Target, a YtkA-like domain-containing protein from Bacillus thermotolerans: MLEVEILVPEKISLNQETILKVQVTQGKEYVEDAKEVKFELWKENQKKNSELLLAEHQGNGIYSVNKTFDEKGTYHLQTHVTARSLHTMPTKKLVVGELPKEETQSSGEGS

Starting design, a 71-residue minibinder: QYNLSLEELYKILENMERNGQFSVEEYKKIILRIYYKAKNDKEALKEFRKEFPSWHKKTSSILDDVLEKIQ

Here is the predicted structure of the unmutated complex.
Amino acid sequence: MLEVEILVPEKISLNQETILKVQVTQGKEYVEDAKEVKFELWKENQKKNSELLLAEHQGNGIYSVNKTFDEKGTYHLQTHVTARSLHTMPTKKLVVGELPKEETQSSGEGS
Amino acid sequence: QYNLSLEELYKILENMERNGQFSVEEYKKIILRIYYKAKNDKEALKEFRKEFPSWHKKTSSILDDVLEKIQ
Repeated sequence: MLEVEILVPEKISLNQETILKVQVTQGKEYVEDAKEVKFELWKENQKKNSELLLAEHQGNGIYSVNKTFDEKGTYHLQTHVTARSLHTMPTKKLVVGELPKEETQSSGEGS
Repeated sequence: QYNLSLEELYKILENMERNGQFSVEEYKKIILRIYYKAKNDKEALKEFRKEFPSWHKKTSSILDDVLEKIQ
């Protein structure tokens, strides 16, 4: 049985490069020879408009691709892993939200 | 020889995909069983032709050899 750990932040800043990655294992072994790892990415309720991104092996069973998001919202990342005669496609929800901001609101709050 | 209905075969594919991990060989076998059961039934073949591109898109490296067999 393949085990896939999706290693991405749940909250992602707009207009900053984000690394989307998985670590693929079988038992205690890193799976470094996956036939193909694709990431399918879509905005909530818009799966028909999904984007496919081909991931590259980085070592130790880690497969990754870089993505910069330019629209805020809730996204789903489905990771399609084909390895060892198995196919698995776990999904994780991503929140792509606010642009990075200065911490300018640290003065006392008004109630 | 176990003779599943088309509805049962489509259900098996749905369950494989919902469980999130499946044998490549079993996935191909189920798709081929659907094809061979459907190919002499106009409505069933139409349904298969409508569904296959979706399966192929998700798993394209897996189903290329299936594509040759169903043409």

The site lay along several target strands and neighboring loops. The binder's Gly20 to Val24 ran beside the target's Ser85 to Met89, pairing backbone to backbone, while the binder's Lys57 to Ile62 met a patch including the target's Lys35, Glu36, Lys38, Leu52, His80 and Thr82. Every structure and outcome here was computed, and none was measured in a laboratory.

The first design combined Phe22 to Trp with Ser60 to Arg. Phe22 had rested against the target's His87 and paired with its backbone, and Ser60 had hydrogen-bonded to the target's Lys38. The starting design was predicted to remain by far the better binder. The variant had no reliable pose. Both replacements were bulkier and may have crowded the interface, but their effects could not be separated.

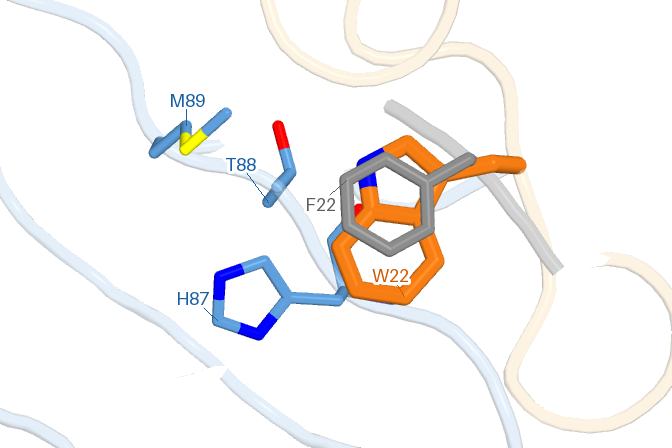
Phe22 to Trp laid onto the earlier pose near the target's His87, Thr88 and Met89, with the old side chain gray, the new one orange and target residues blue. Throughout, dashed lines are the polar contacts of just the one model drawn; only those that persist from model to model count as bonds in the text.

The next design changed only Ser60 to Leu, replacing the hydroxyl that met the target's Lys38. The predicted result was a large loss of binding. No convincing complex emerged, probably because leucine put a larger, greasy group beside a charge with which it could not hydrogen-bond.

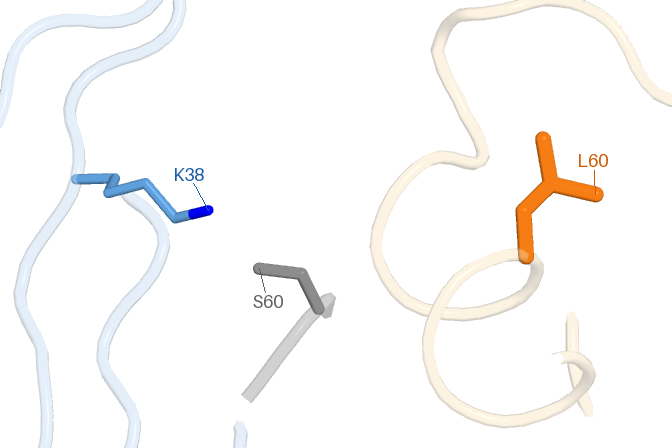
Ser60 to Leu laid onto the earlier pose near the target's Lys38.

Phe22 to Leu replaced the ring lying against the target's His87. Taken on its own, it appeared to disfavor modelled binding strongly. The binder's placement became uncertain, suggesting that hydrophobicity alone could not substitute for a flat aromatic face.

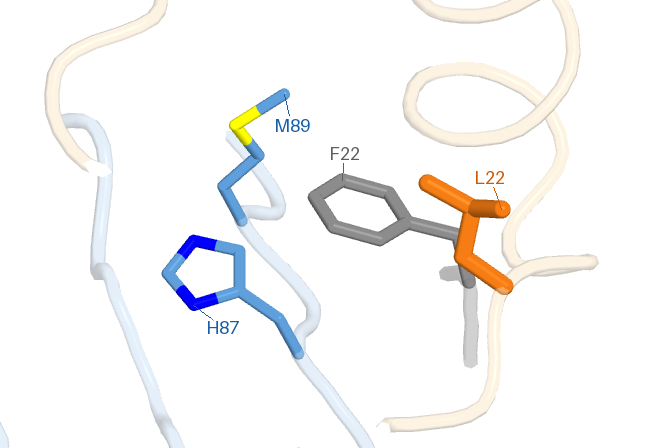
Phe22 to Leu laid onto the earlier pose near the target's His87 and Met89.

Lys57 to Leu came with Thr59 to Ser. The lysine had leaned on the target's Leu52, and the threonine on its His87. In prediction, the pair was a major setback. No dependable pose remained. Lost reach and charge at position 57, or the missing methyl at 59, could have been responsible.

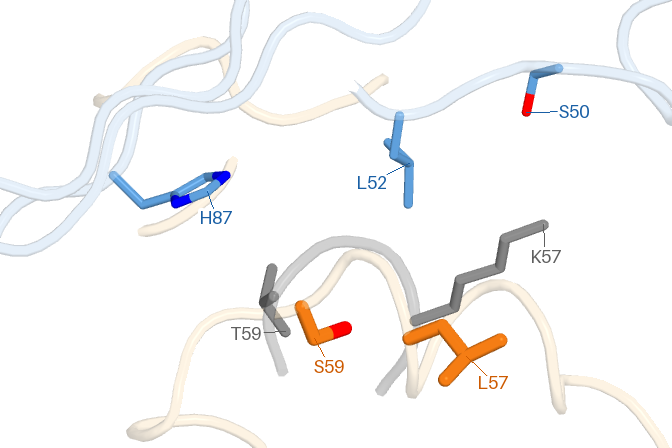
Lys57 to Leu and Thr59 to Ser laid onto the earlier pose near the target's Ser50, Leu52 and His87.

Phe22 to Asn put a small amide in place of the ring at the target's His87. It made predicted binding much weaker. Again the binder found no clear position. Backbone pairing does not itself require a particular side chain, so the ring probably supplied packing that supported it.

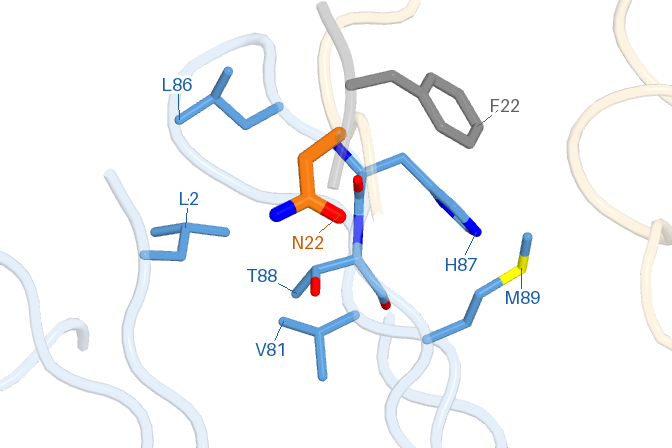
Phe22 to Asn laid onto the earlier pose near the target's His87, Thr88 and Met89.

Gln1 to Asn shortened the binder's N-terminal residue, which had no steady contact with the target. This design was predicted to outperform the starting one and became the running best, with Asn1 carried forward. The asparagine made no lasting contact either, so the contacts did not explain the gain.

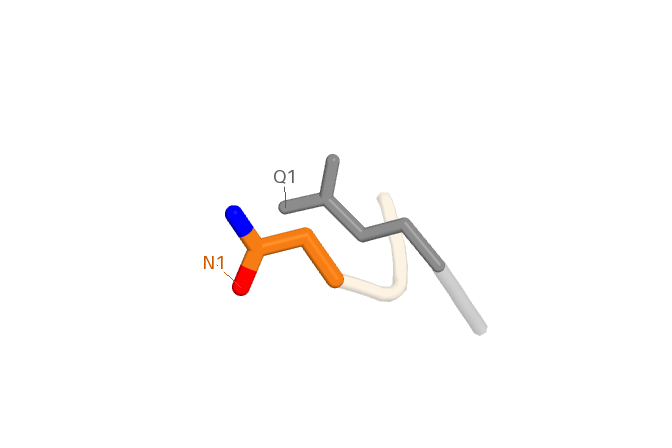
Gln1 to Asn, with no target residue close enough to be drawn.

Lys58 to Arg altered a residue that lay against the target's Glu40 and His80, near the like charge of its Lys47. The modelled result was a loss of binding. Arg58 still touched His80 and bonded to it through its own backbone, but left Glu40. The binder's Ser61 also stopped packing against the target's Lys35, and Ile62 against His87, so the broader side chain may have shifted the adjoining helix.

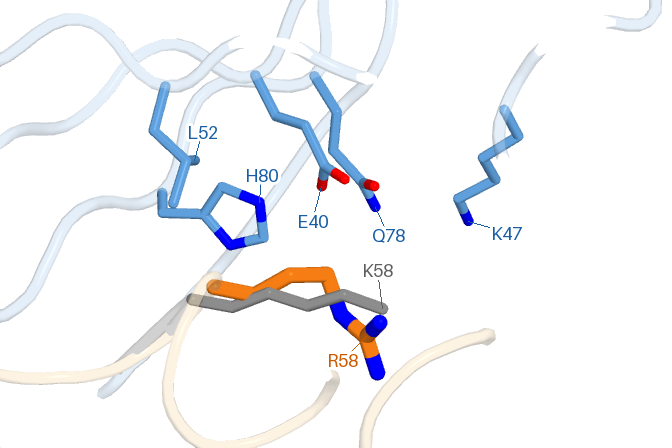
Lys58 to Arg near the target's Glu40, Lys47 and His80.

Ser61 to Asp changed a residue that nestled against the target's Lys35 and Glu36, bonding to both through its backbone and to Glu36 through its hydroxyl. By itself, it appeared highly unfavorable to predicted binding. Those contacts vanished, as did that of the binder's Ile62 with the target's Thr82. Asp61 sat close to Glu36, making repulsion between the carboxylates a likely cause.

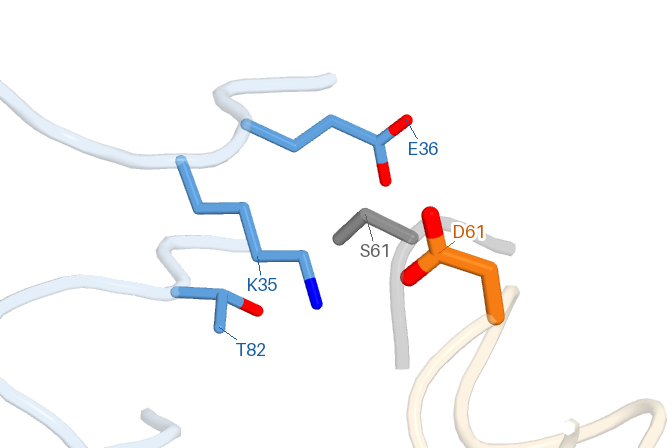
Ser61 to Asp near the target's Lys35, Glu36 and Thr82.

Gln21 to Tyr replaced a side chain that touched the target's Met1, Leu2 and Thr88 and hydrogen-bonded to the Leu2 backbone. The computed outcome was a setback. Tyr21 lay against Leu86 and Thr88 but gave up the target's N-terminus, while the binder's Lys58 and Thr59 lost their packing on His80 and His87. The ring apparently could not reproduce the amide's anchoring bond.

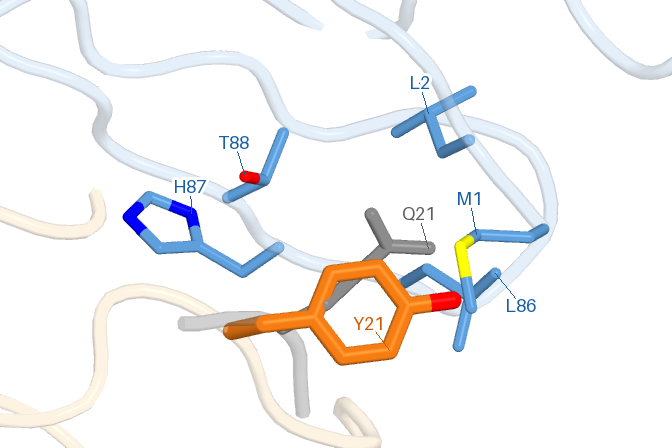
Gln21 to Tyr near the target's Met1, Leu2, Leu86 and Thr88.

Phe22 to His exchanged one ring for another where the running best touched the target's His87 and Met89. It made predicted binding far weaker. No trustworthy pose was found, which suggested that aromaticity was insufficient and that phenylalanine's size and nonpolar surface both mattered.

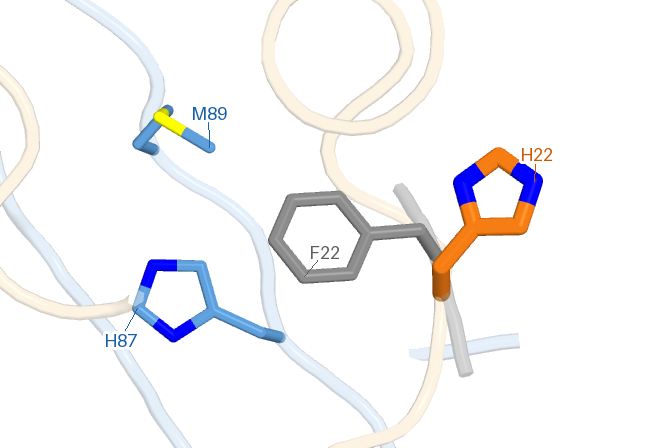
Phe22 to His laid onto the earlier pose near the target's His87 and Met89.

Lys58 to Ser shortened the chain lying across the target's Glu40 and His80. The running best was predicted to remain the better binder. Ser58 made a backbone bond to His80 but packed on neither residue. The binder's Lys57 gained bonds to the target's Ser50, while Ser61 lost its packing on Lys35. Escaping the charge of the target's Lys47 seemingly did not repay the lost packing.

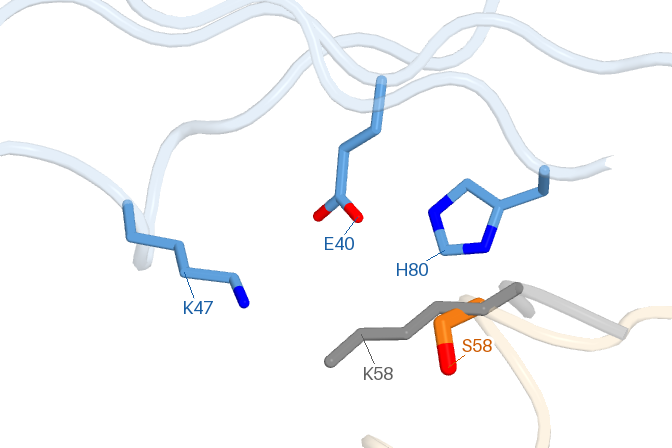
Lys58 to Ser near the target's Glu40, Lys47 and His80.

Lys57 to Arg modified a residue that rested on the target's Leu52 and bonded through its backbone to Lys38. The result was an expected improvement in binding, and Arg57 joined Asn1 in the running best. Arginine kept both contacts and added hydrogen bonds to the side chain and backbone of the target's Ser50. Its longer reach and extra donors probably outweighed the packing that the binder's Thr59 lost on His87.

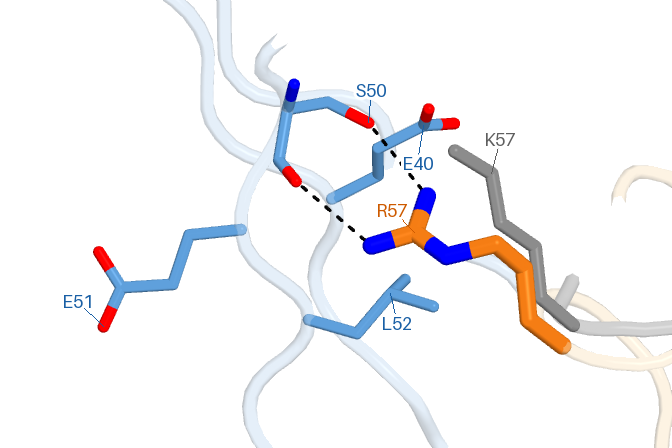
Lys57 to Arg near the target's Glu40, Ser50 and Leu52.

Glu17 to Leu was paired with Arg57 back to Lys. Glu17 had only grazed the target's Met89, whereas Arg57 had engaged Lys38, Ser50 and Leu52. Together they appeared to disfavor modelled binding sharply. Leu17 settled against Met89, but Lys57 lacked the Ser50 bonds. The reversal likely accounted for part of the drop, and leucine was never tested alone.

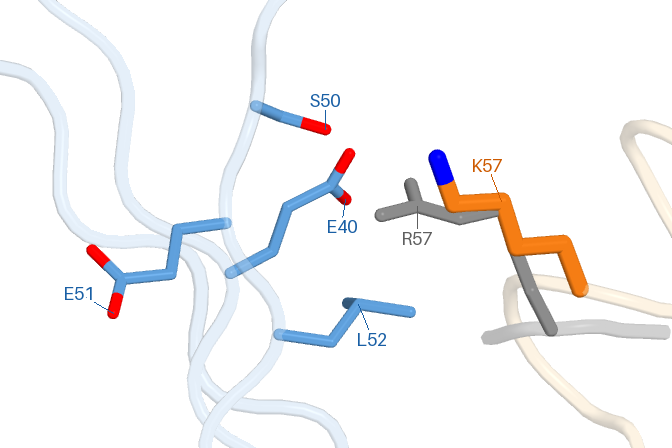
Arg57 to Lys near the target's Glu40, Ser50 and Leu52.

Ser60 to Gly removed a side chain that by then hydrogen-bonded to the target's Glu36 and Lys38. This was a predicted setback. Glycine scarcely reached either, and the binder's Ser61 lost its Lys35 packing and its side-chain bond to Glu36, although Thr59 regained His87. Considered alongside leucine, this suggested that the position needed hydrogen bonding as well as small size.

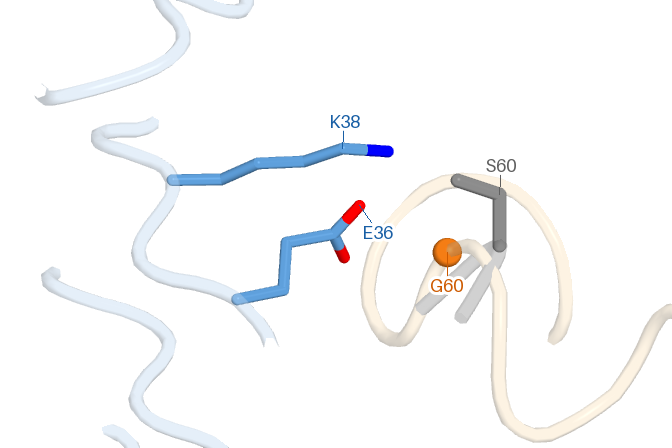
Ser60 to Gly near the target's Glu36 and Lys38.

Phe22 to Leu returned alongside Ser61 to Tyr, changing the residues that met the target's His87 and Met89, and its Lys35 and Glu36, respectively. The pair made predicted binding much weaker. No credible pose survived. Leu22 had done the same alone in the starting design, so little could be learned about tyrosine.

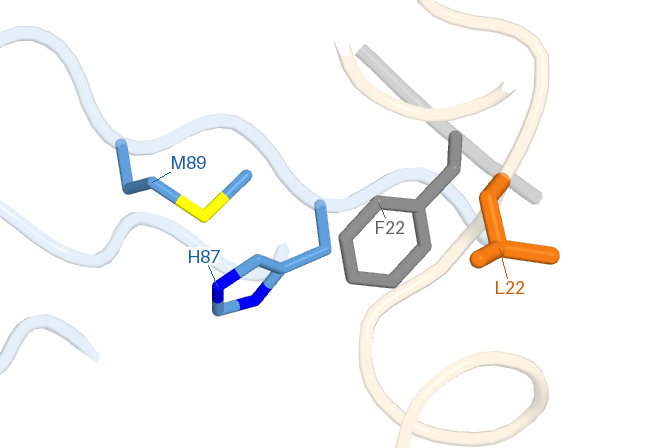
Phe22 to Leu laid onto the earlier pose near the target's His87 and Met89.

Gln21 to Tyr was then tried with Arg57 present, when the glutamine touched the target's Met1, Leu2, Leu86 and Thr88. The running best was predicted to bind far better. This time the variant could not be placed reliably, again consistent with a need for the amide's bond to the Leu2 backbone.

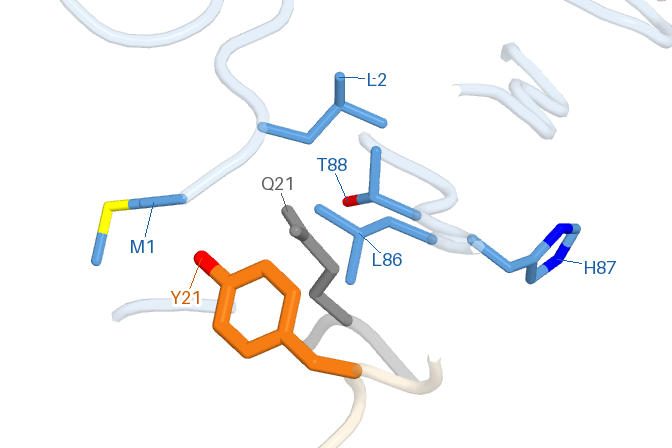
Gln21 to Tyr near the target's Met1, Leu2, Leu86 and Thr88.

Glu17 to Asp accompanied Lys58 to Asp. Glu17 had brushed the target's Met89, and Lys58 had rested on His80 near Lys47. The computed result was a large loss of binding. Asp17 remained marginal, while Asp58 kept His80 but sat near the target's negative Glu40, and the binder's Ser60 lost its bond to Lys38. That repulsion was a plausible cause, though neither mutation was isolated.

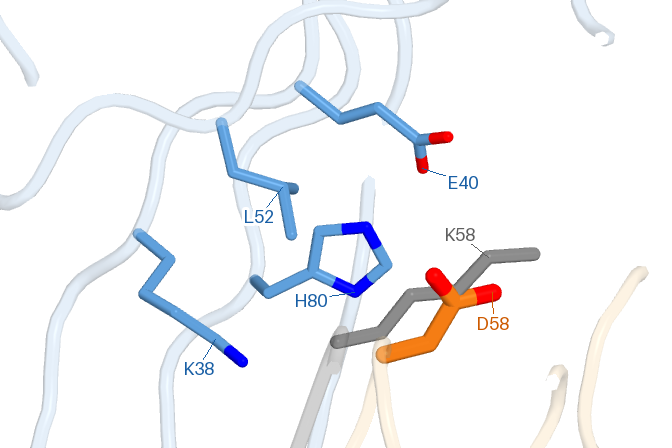
Lys58 to Asp near the target's Lys38, Glu40 and His80.

Thr59 to Arg came with Glu68 to Lys. Thr59 had only skimmed the target's Glu36 and His87, and Glu68 had no steady target contact. Together they appeared to favor predicted binding, and both entered the running best. Arg59 packed against His87 and hydrogen-bonded to it, and the binder's Ser60 gained a backbone bond to Glu36. Lys68 stayed clear of the target. The contacts pointed toward arginine, but the gain could be assigned only to the pair.

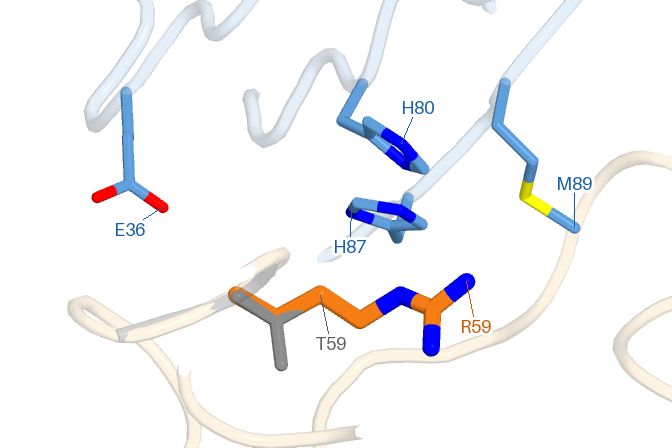
Thr59 to Arg near the target's Glu36, His80, His87 and Met89.

That design was the best overall, carrying Asn1, Arg57, Arg59 and Lys68. It was predicted to bind far better than the start, with a confidently modelled interface in which Arg57 also formed a salt bridge to the target's Glu40.

Final design: NYNLSLEELYKILENMERNGQFSVEEYKKIILRIYYKAKNDKEALKEFRKEFPSWHRKRSSILDDVLKKIQ

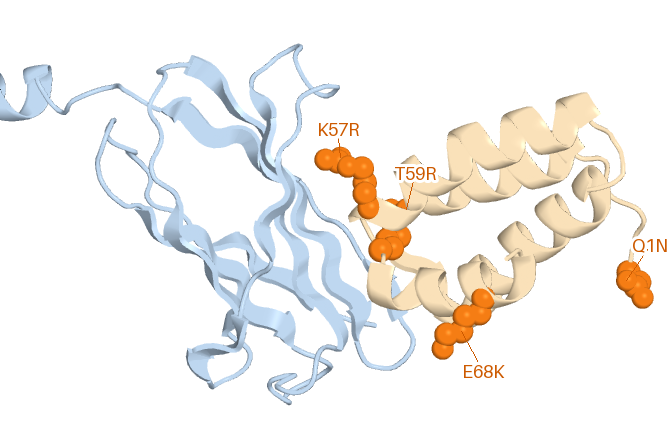
The final complex, with the target pale blue, the binder pale orange and the side chains that differ from the start as orange spheres.

The predictions favored a binder that kept its backbone paired along the target's Ser85 to Met89, with phenylalanine at 22 against His87 and Met89 and glutamine at 21 reaching the Leu2 backbone. On the other patch, they favored arginine at 57 for the target's Ser50, Leu52 and Glu40, lysine at 58 against His80, and small, hydrogen-bonding serines at 60 and 61 for Lys35, Glu36 and Lys38. Arginine at 59, facing His87, was favored in company with Lys68. The binder's Gly20, Val24 and Ile62 also made contacts but were never varied. The changes to avoid, by these predictions, were smaller or more polar residues at 22, tyrosine at 21, arginine or serine at 58, loss of the hydroxyl at 60, and acidic side chains beside the target's Glu36 or, less certainly, Glu40.